# Editing a minibinder against a putative gamma-glutamylcyclotransferase

Our target is a putative gamma-glutamylcyclotransferase from Mortierellaceae: MTDPHPCFFYGSLMSTRVLNSVTRPGPEANLYTVPAAIRGYVRYSYHNEPYPGMIATKEEGCIVEGLLVFGHSLMDRFRLDQFEGSEYTREILSVKVLAPVPGDFNVMNGKKPLAAGDVIQSYVYVFTGPHAHLDQSRPWDYEAFKRDHLELWMSTSSDFV

We start from this 63-residue minibinder: MDLKTITEEQFLQLFSKILHAGATEEHKNLALKIIKERGFSSDLADLVIEAYEKHAKKMAAAQ

Predicted complex (target, then binder):
Amino acid sequence: MTDPHPCFFYGSLMSTRVLNSVTRPGPEANLYTVPAAIRGYVRYSYHNEPYPGMIATKEEGCIVEGLLVFGHSLMDRFRLDQFEGSEYTREILSVKVLAPVPGDFNVMNGKKPLAAGDVIQSYVYVFTGPHAHLDQSRPWDYEAFKRDHLELWMSTSSDFV
Amino acid sequence: MDLKTITEEQFLQLFSKILHAGATEEHKNLALKIIKERGFSSDLADLVIEAYEKHAKKMAAAQ
């Protein structure tokens, strides 16, 4: 029941703590994570929330770095879909891996190993809600999120309690 | 969609739509009945219960 597509995370789910709280992997889970990047998108802070939204841009040279995770199940995907909610849409997009991936995890591509720089298809949760909900003057900063918001958000949000 | 031949993936897609539209306890009980009749895993039943409880808690907080 492993979903053959990996998923690219660019926001709060880049934190293993957040991701595991959503998918709650059992001892049988066999996940693999690499750094990755998507081209043609920008990542903004959501107004009055600690997490971001990512939208397409026509501006050349825009890249969003994040994490690509292989090995999620259909049940993991369902939990992620519920967590992301109605303002995010799971799309299949091209993502560049920035480190090698063992072939056993690359199920969609005949279990071929991936090298850094290779491009594959991935699920991505793109923001498809009203753009006014994003603060387009404020790019989202993952390190600031971890330092300043992660602990309080996880202790107070109904998503985690 | 034919509930007698529904796959686990199709079931999860349908249940996700029901949660989005406003799931009731009757929807949860029907989902659990389908899981039992189709012979889906008990892990899927646990997931349905979990998702419904989160949904119900969210609806109560919104009032």

The site centres on a target helix bearing Leu74, Met75, Arg77, Phe78, Arg79, Asp81 and Gln82, with Arg24, Arg90 and the loop around Asp159 nearby. The binder meets it with its first and third helices. Every structure and binding effect here is predicted from computer models of the interface, and none is measured.

## 1. Lysine at position 16

We begin with lysine in place of the binder's Ser16, and predicted affinity roughly matches that of the starting design. Serine rests against the target's Phe78 and hydrogen-bonds to Gln82. Lysine keeps the Phe78 contact and trades the hydrogen bond for a salt bridge with Asp81, but brings its positive charge close to Arg90. Gains and costs may cancel, and the start remains the working design.

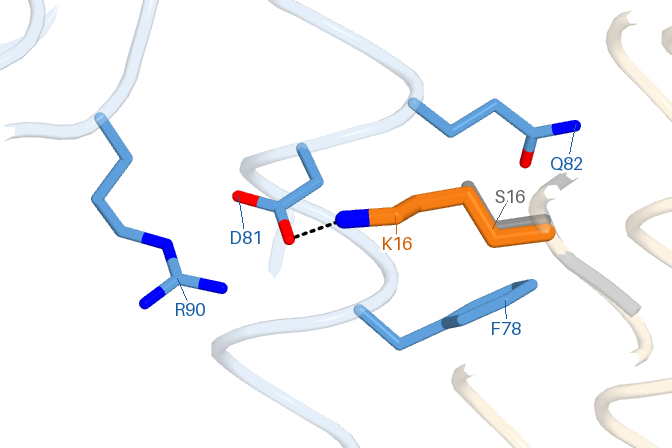
Lysine (orange) in place of Ser16 (gray), with the target's Phe78, Asp81, Gln82 and Arg90 in blue. Each close-up shows one of several predicted models, with close polar atoms joined by dashes; the description keeps to bonds found in a majority of the models.

## 2. Arginine at 16, proline at 19

As a variant of the working design, the candidate with arginine in place of Ser16 and proline in place of Leu19 is predicted to be a far weaker binder. Both original residues touch the target's Phe78, and the candidate has no reliable bound arrangement. Proline can disrupt a helix, which makes it a suspect, but we cannot separate the two edits.

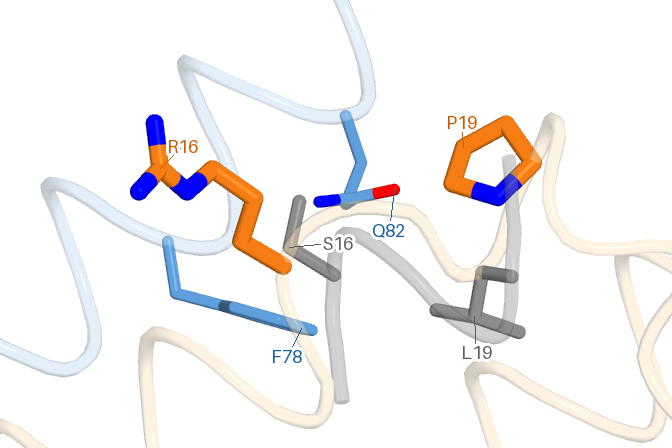
Arg16 and Pro19, laid onto the earlier design's pose, with the target's Phe78 and Gln82.

## 3. Valine at 19, methionine at 50

The expected effect of valine in place of Leu19, with methionine in place of Glu50, is that binding gets much weaker. Again the model cannot place the binder with confidence. Valine has less reach toward the target's Phe78, and methionine cannot make the glutamate's salt bridges to Arg24 and Arg79. Either change could be responsible.

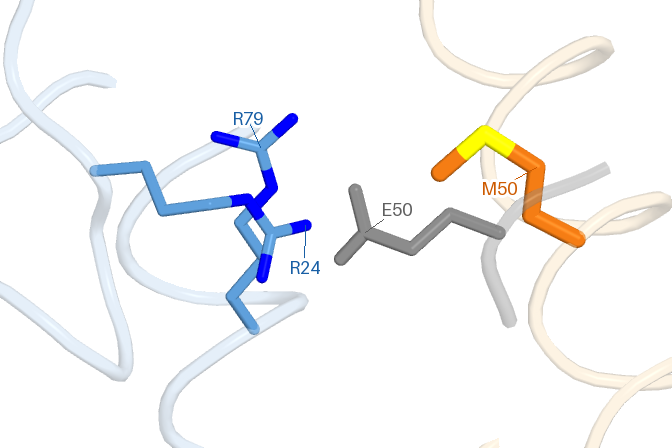
Methionine in place of Glu50, with the target's Arg24 and Arg79.

## 4. Asparagine at position 9

Put asparagine in place of Glu9, and predicted affinity stays about level. Glutamate, on the binder's first helix, lies against the target's Leu74 and forms a salt bridge with Arg77. Asparagine still meets Leu74 and hydrogen-bonds to Arg77, so a neutral polar partner seems enough for this arginine. With nothing gained, we keep glutamate.

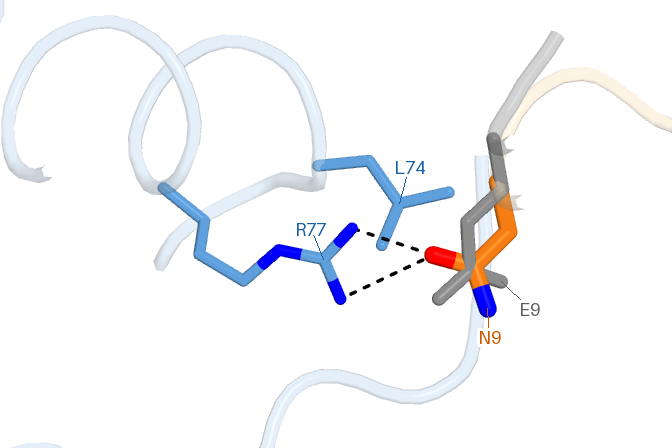
Asparagine in place of Glu9, with the target's Leu74 and Arg77.

## 5. Isoleucine at position 47

With isoleucine in place of Leu47, the candidate is modelled as a weaker binder. Both side chains, on the third helix, touch the target's Met75, Phe78 and Arg79, but the binder's Asp43 now loses its contact with Met75. Isoleucine branches closer to the backbone and may seat the helix differently. Leucine stays.

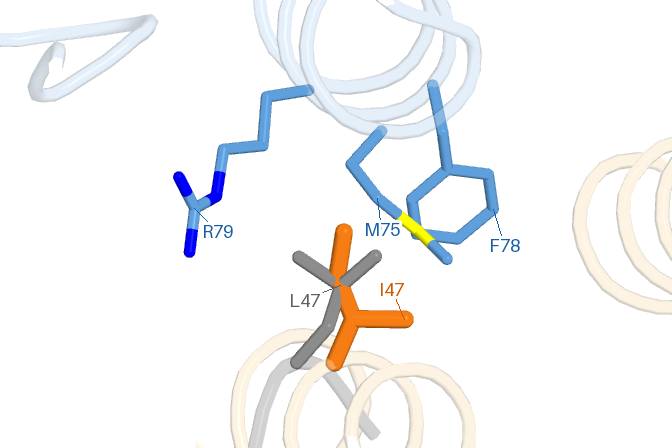
Isoleucine in place of Leu47, with the target's Met75, Phe78 and Arg79.

## 6. Asparagine at position 16

The expected effect of asparagine in place of Ser16 is that binding gets neither stronger nor weaker. Serine's hydrogen bond to the target's Gln82 gives way to one with the backbone of Phe78, and asparagine nestles against Phe78 and Asp81. Elsewhere, the binder's His20 reaches Gly85 and Ser86, and its Ala51 backbone hydrogen-bonds to Gln82. The extra contacts bring no clear advantage, so we keep serine.

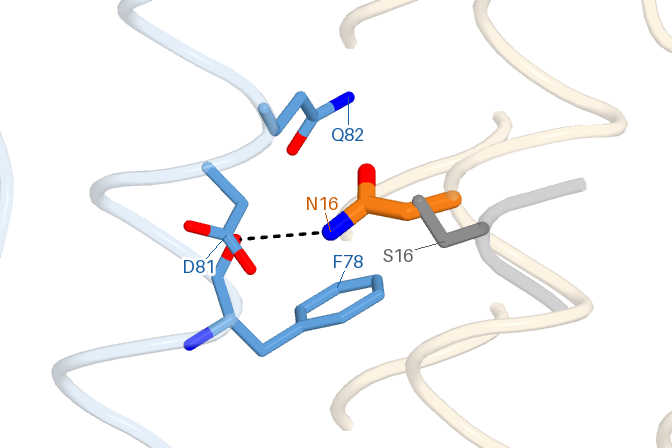
Asparagine in place of Ser16, with the target's Phe78, Asp81 and Gln82.

## 7. Leucine at position 9

Put leucine in place of Glu9, and predicted affinity falls. Leucine preserves the contact with the target's Leu74 but offers Arg77 neither a charge nor a hydrogen bond. Since asparagine is tolerated here, the missing polar partner is the likely cost. We leave this edit behind.

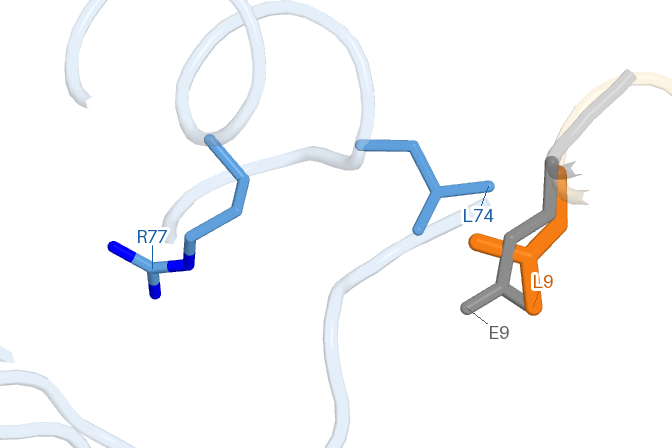
Leucine in place of Glu9, with the target's Leu74 and Arg77.

## 8. Aspartate at position 17

With aspartate in place of Lys17, the candidate is predicted to be a far stronger binder. Neither side chain makes lasting contact with the target. Elsewhere, the binder's Gln13 gains a hydrogen bond to Arg90, while its Glu50 loses the salt bridge to Arg79. That exchange hardly explains so large an effect. Perhaps a more negative first helix suits a surface carrying Arg77 and Arg90. This becomes the working design.

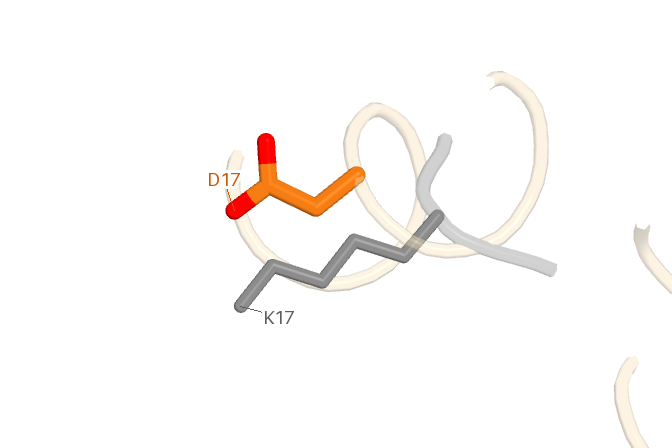
Aspartate in place of Lys17, with no target residue close enough to be drawn.

## 9. Lysines at 9 and 13

The expected effect of lysine in place of both Glu9 and Gln13 is that binding gets much weaker. Position 9 loses its salt bridge to the target's Arg77 and only grazes Leu74, while position 13 lets go of Arg90. The binder's Glu50 regains Arg79, apparently without compensating. Positive charges facing arginines are a plausible cause, though we cannot divide the blame. Neither edit is kept.

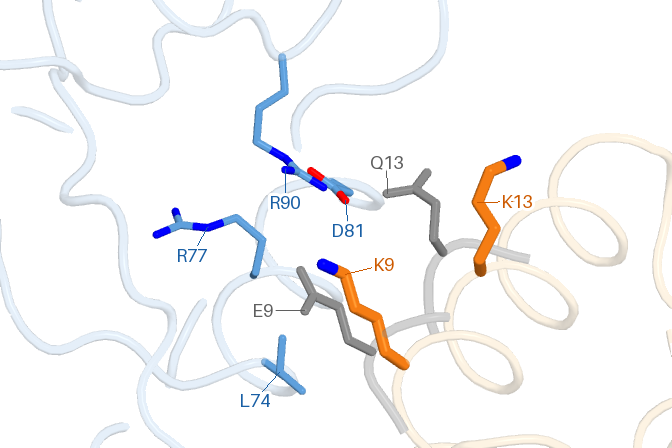
Lysines in place of Glu9 and Gln13, with the target's Leu74, Arg77, Asp81 and Arg90.

## 10. Lysine at 16, alongside Asp17

Put lysine in place of Ser16 in the working design, which now carries Asp17, and predicted affinity decreases. As before, lysine gives up the target's Gln82, pairs with Asp81 and sits near Arg90. The binder's Glu50 recovers its bridge to Arg79, but Gln13 loses its hydrogen bond to Arg90 and Glu9 lies less snugly against Arg77. Lysine may be disturbing contacts that arrived with Asp17, and we keep serine.

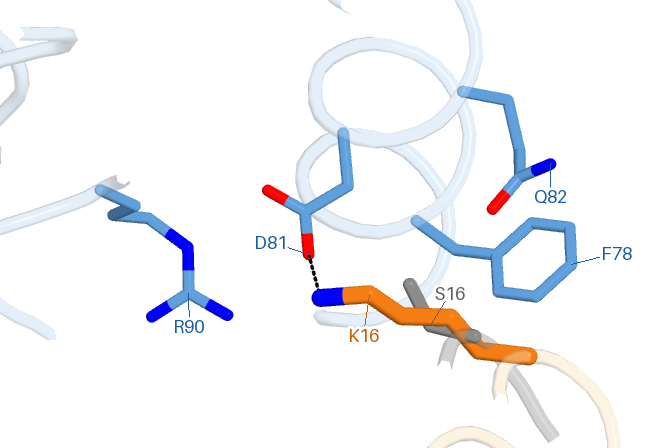
Lysine in place of Ser16, with the target's Phe78, Asp81, Gln82 and Arg90.

## 11. Aspartate at 13, phenylalanine at 20

With aspartate in place of Gln13 and phenylalanine in place of His20, the candidate is modelled as a stronger binder. Where glutamine hydrogen-bonds to the target's Arg90, aspartate forms salt bridges with both Arg77 and Arg90, despite the like charge of Asp81 nearby. Histidine only brushes Asp81, Gln82 and Gly85, whereas phenylalanine settles onto Gln82, Gly85 and Ser86. Charge pairing, better packing or both could account for the gain. Both edits join the working design.

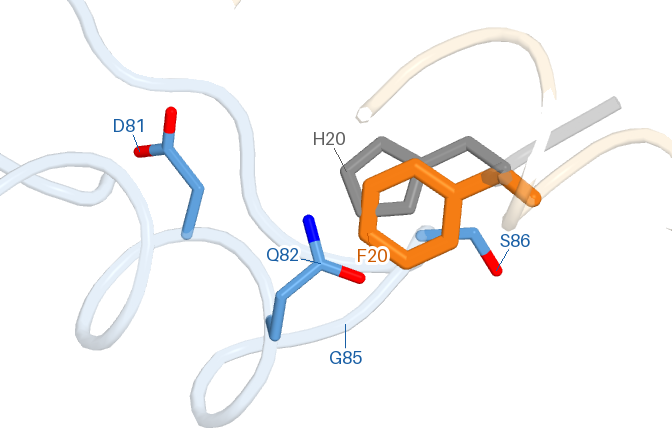
Phenylalanine in place of His20, with the target's Asp81, Gln82, Gly85 and Ser86.

## 12. Glutamate at position 47

The expected effect of glutamate in place of Leu47 is that binding gets weaker. Glutamate still touches the target's Met75, Phe78 and Arg79, and adds salt bridges to Arg24 and Arg79. However, the binder's Leu19 comes away from Phe78, and its Asp43 from Met75. Taken with the isoleucine result, this suggests that leucine's hydrophobic fit matters more than new charge pairs. We retain leucine.

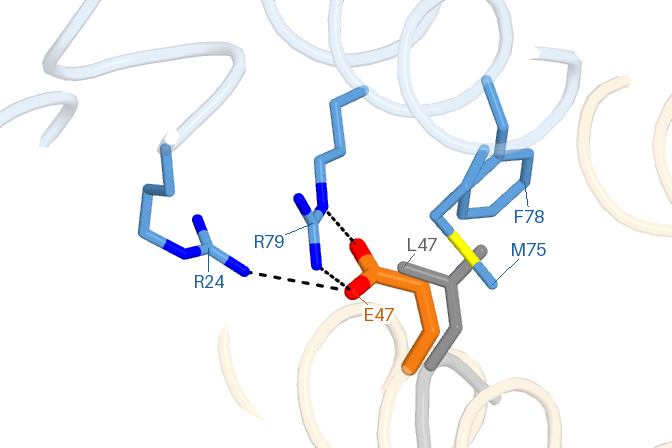
Glutamate in place of Leu47, with the target's Arg24, Met75, Phe78 and Arg79.

## 13. Glutamate at position 54

Put glutamate in place of Lys54, and predicted affinity drops. Lysine reaches from the third helix to hydrogen-bond with the backbone of the target's Asp159, while glutamate merely skims Ser158. Losing that bond, and presenting a negative charge to an acidic loop, could explain the decline. The working design is unchanged.

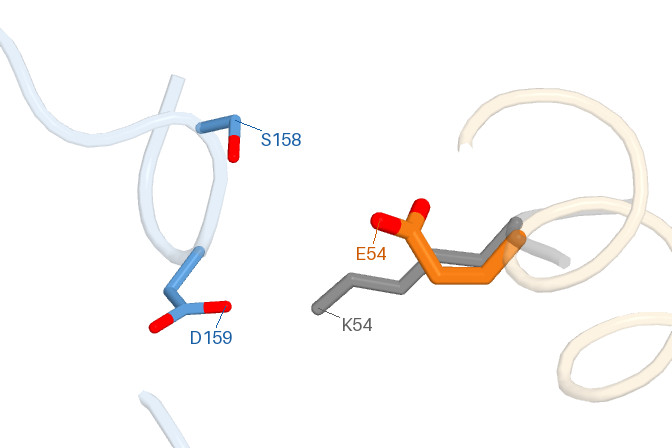
Glutamate in place of Lys54, with the target's Ser158 and Asp159.

## 14. Aspartate at position 16

With aspartate in place of Ser16, the candidate is predicted to be a far weaker binder. Serine's contacts with the target's Phe78 and Gln82 give way to an uncertain placement, so we have no new contacts to read. Similarly sized asparagine is tolerated in the starting design, which points to charge: aspartate would sit near the target's Asp81 and the binder's own Asp13 and Asp17. We discard it.

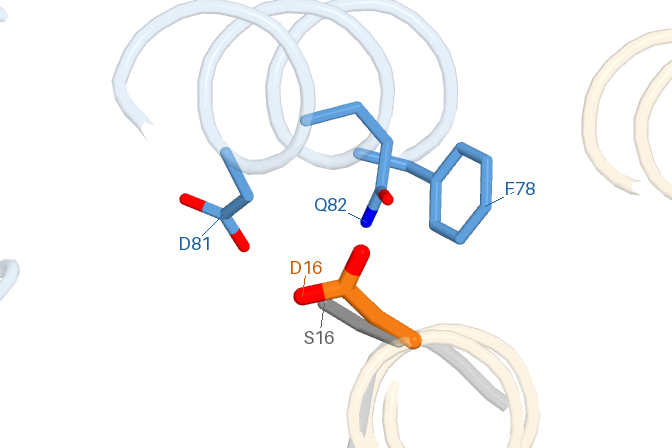
Aspartate in place of Ser16, laid onto the earlier design's pose, with the target's Phe78, Asp81 and Gln82.

## 15. Leucine at position 15

The expected effect of leucine in place of Phe15 is that binding gets weaker. Both residues lie against the target's Phe78, so the contacts alone don't explain the difference. The larger aromatic ring may simply cover Phe78 better. Phenylalanine stays.

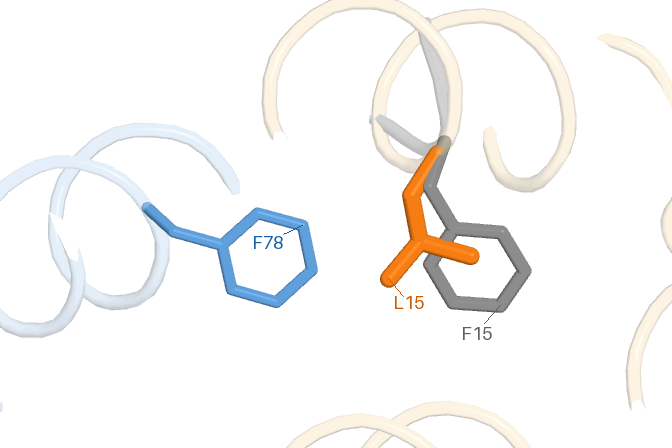
Leucine in place of Phe15, with the target's Phe78.

## 16. Lysine at 16, alongside Asp13, Asp17 and Phe20

Put lysine in place of Ser16 in this working design, and predicted affinity increases. Once more it gives up the hydrogen bond to the target's Gln82, lies against Phe78 and pairs with Asp81, close to Arg90. This time the binder's Ala51 backbone picks up Gln82, and its Lys58 gains a salt bridge to Asp159.

Why should one edit be neutral, then harmful, then helpful? Plausibly, the binder's Asp13 now holds Arg90 and offsets its repulsion of lysine, while lysine eases the repulsion between Asp13 and the target's Asp81. We carry the edit forward.

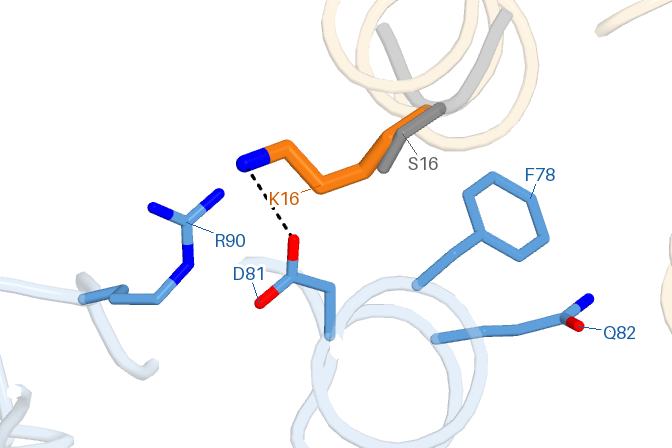
Lysine in place of Ser16, with the target's Phe78, Asp81, Gln82 and Arg90.

## What this target wants

The best design overall carries Asp13, Lys16, Asp17 and Phe20, has a confidently modelled interface, and is predicted to bind far better than the start: MDLKTITEEQFLDLFKDILFAGATEEHKNLALKIIKERGFSSDLADLVIEAYEKHAKKMAAAQ

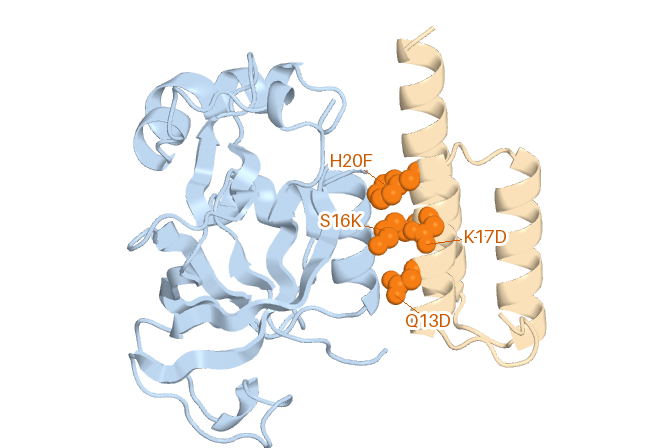
The final complex, with the target pale blue, the binder pale orange and side chains that differ from the start as orange spheres.

The predictions favor a hydrophobic centre around the target's Phe78, supplied by the binder's Leu12, Phe15, Leu47 and Ala51. Shape seems to count, with phenylalanine preferred at 15 and leucine at 47.

Along the first helix, they favor glutamate or asparagine at 9 for the target's Arg77, and aspartate at 17, just outside the interface. They also favor aspartate at 13, between Arg77 and Arg90, together with phenylalanine at 20, over Gly85 and Ser86. With those in place, lysine at 16 suits Asp81.

On the third helix, the binder's Glu50 pairs with the target's Arg24 and Arg79, while Lys57 and Lys58 reach the Val161 backbone and Asp159, though none of these is edited alone. Lysine is preferred to glutamate at 54, even though it ends up near Arg24, without its hydrogen bond.

The predictions argue against leucine at 9, paired lysines at 9 and 13, aspartate at 16, and glutamate at 47, even with its added salt bridges. Both double edits involving Leu19 also call for caution. Above all, they favor choosing each charge with its neighbours in mind.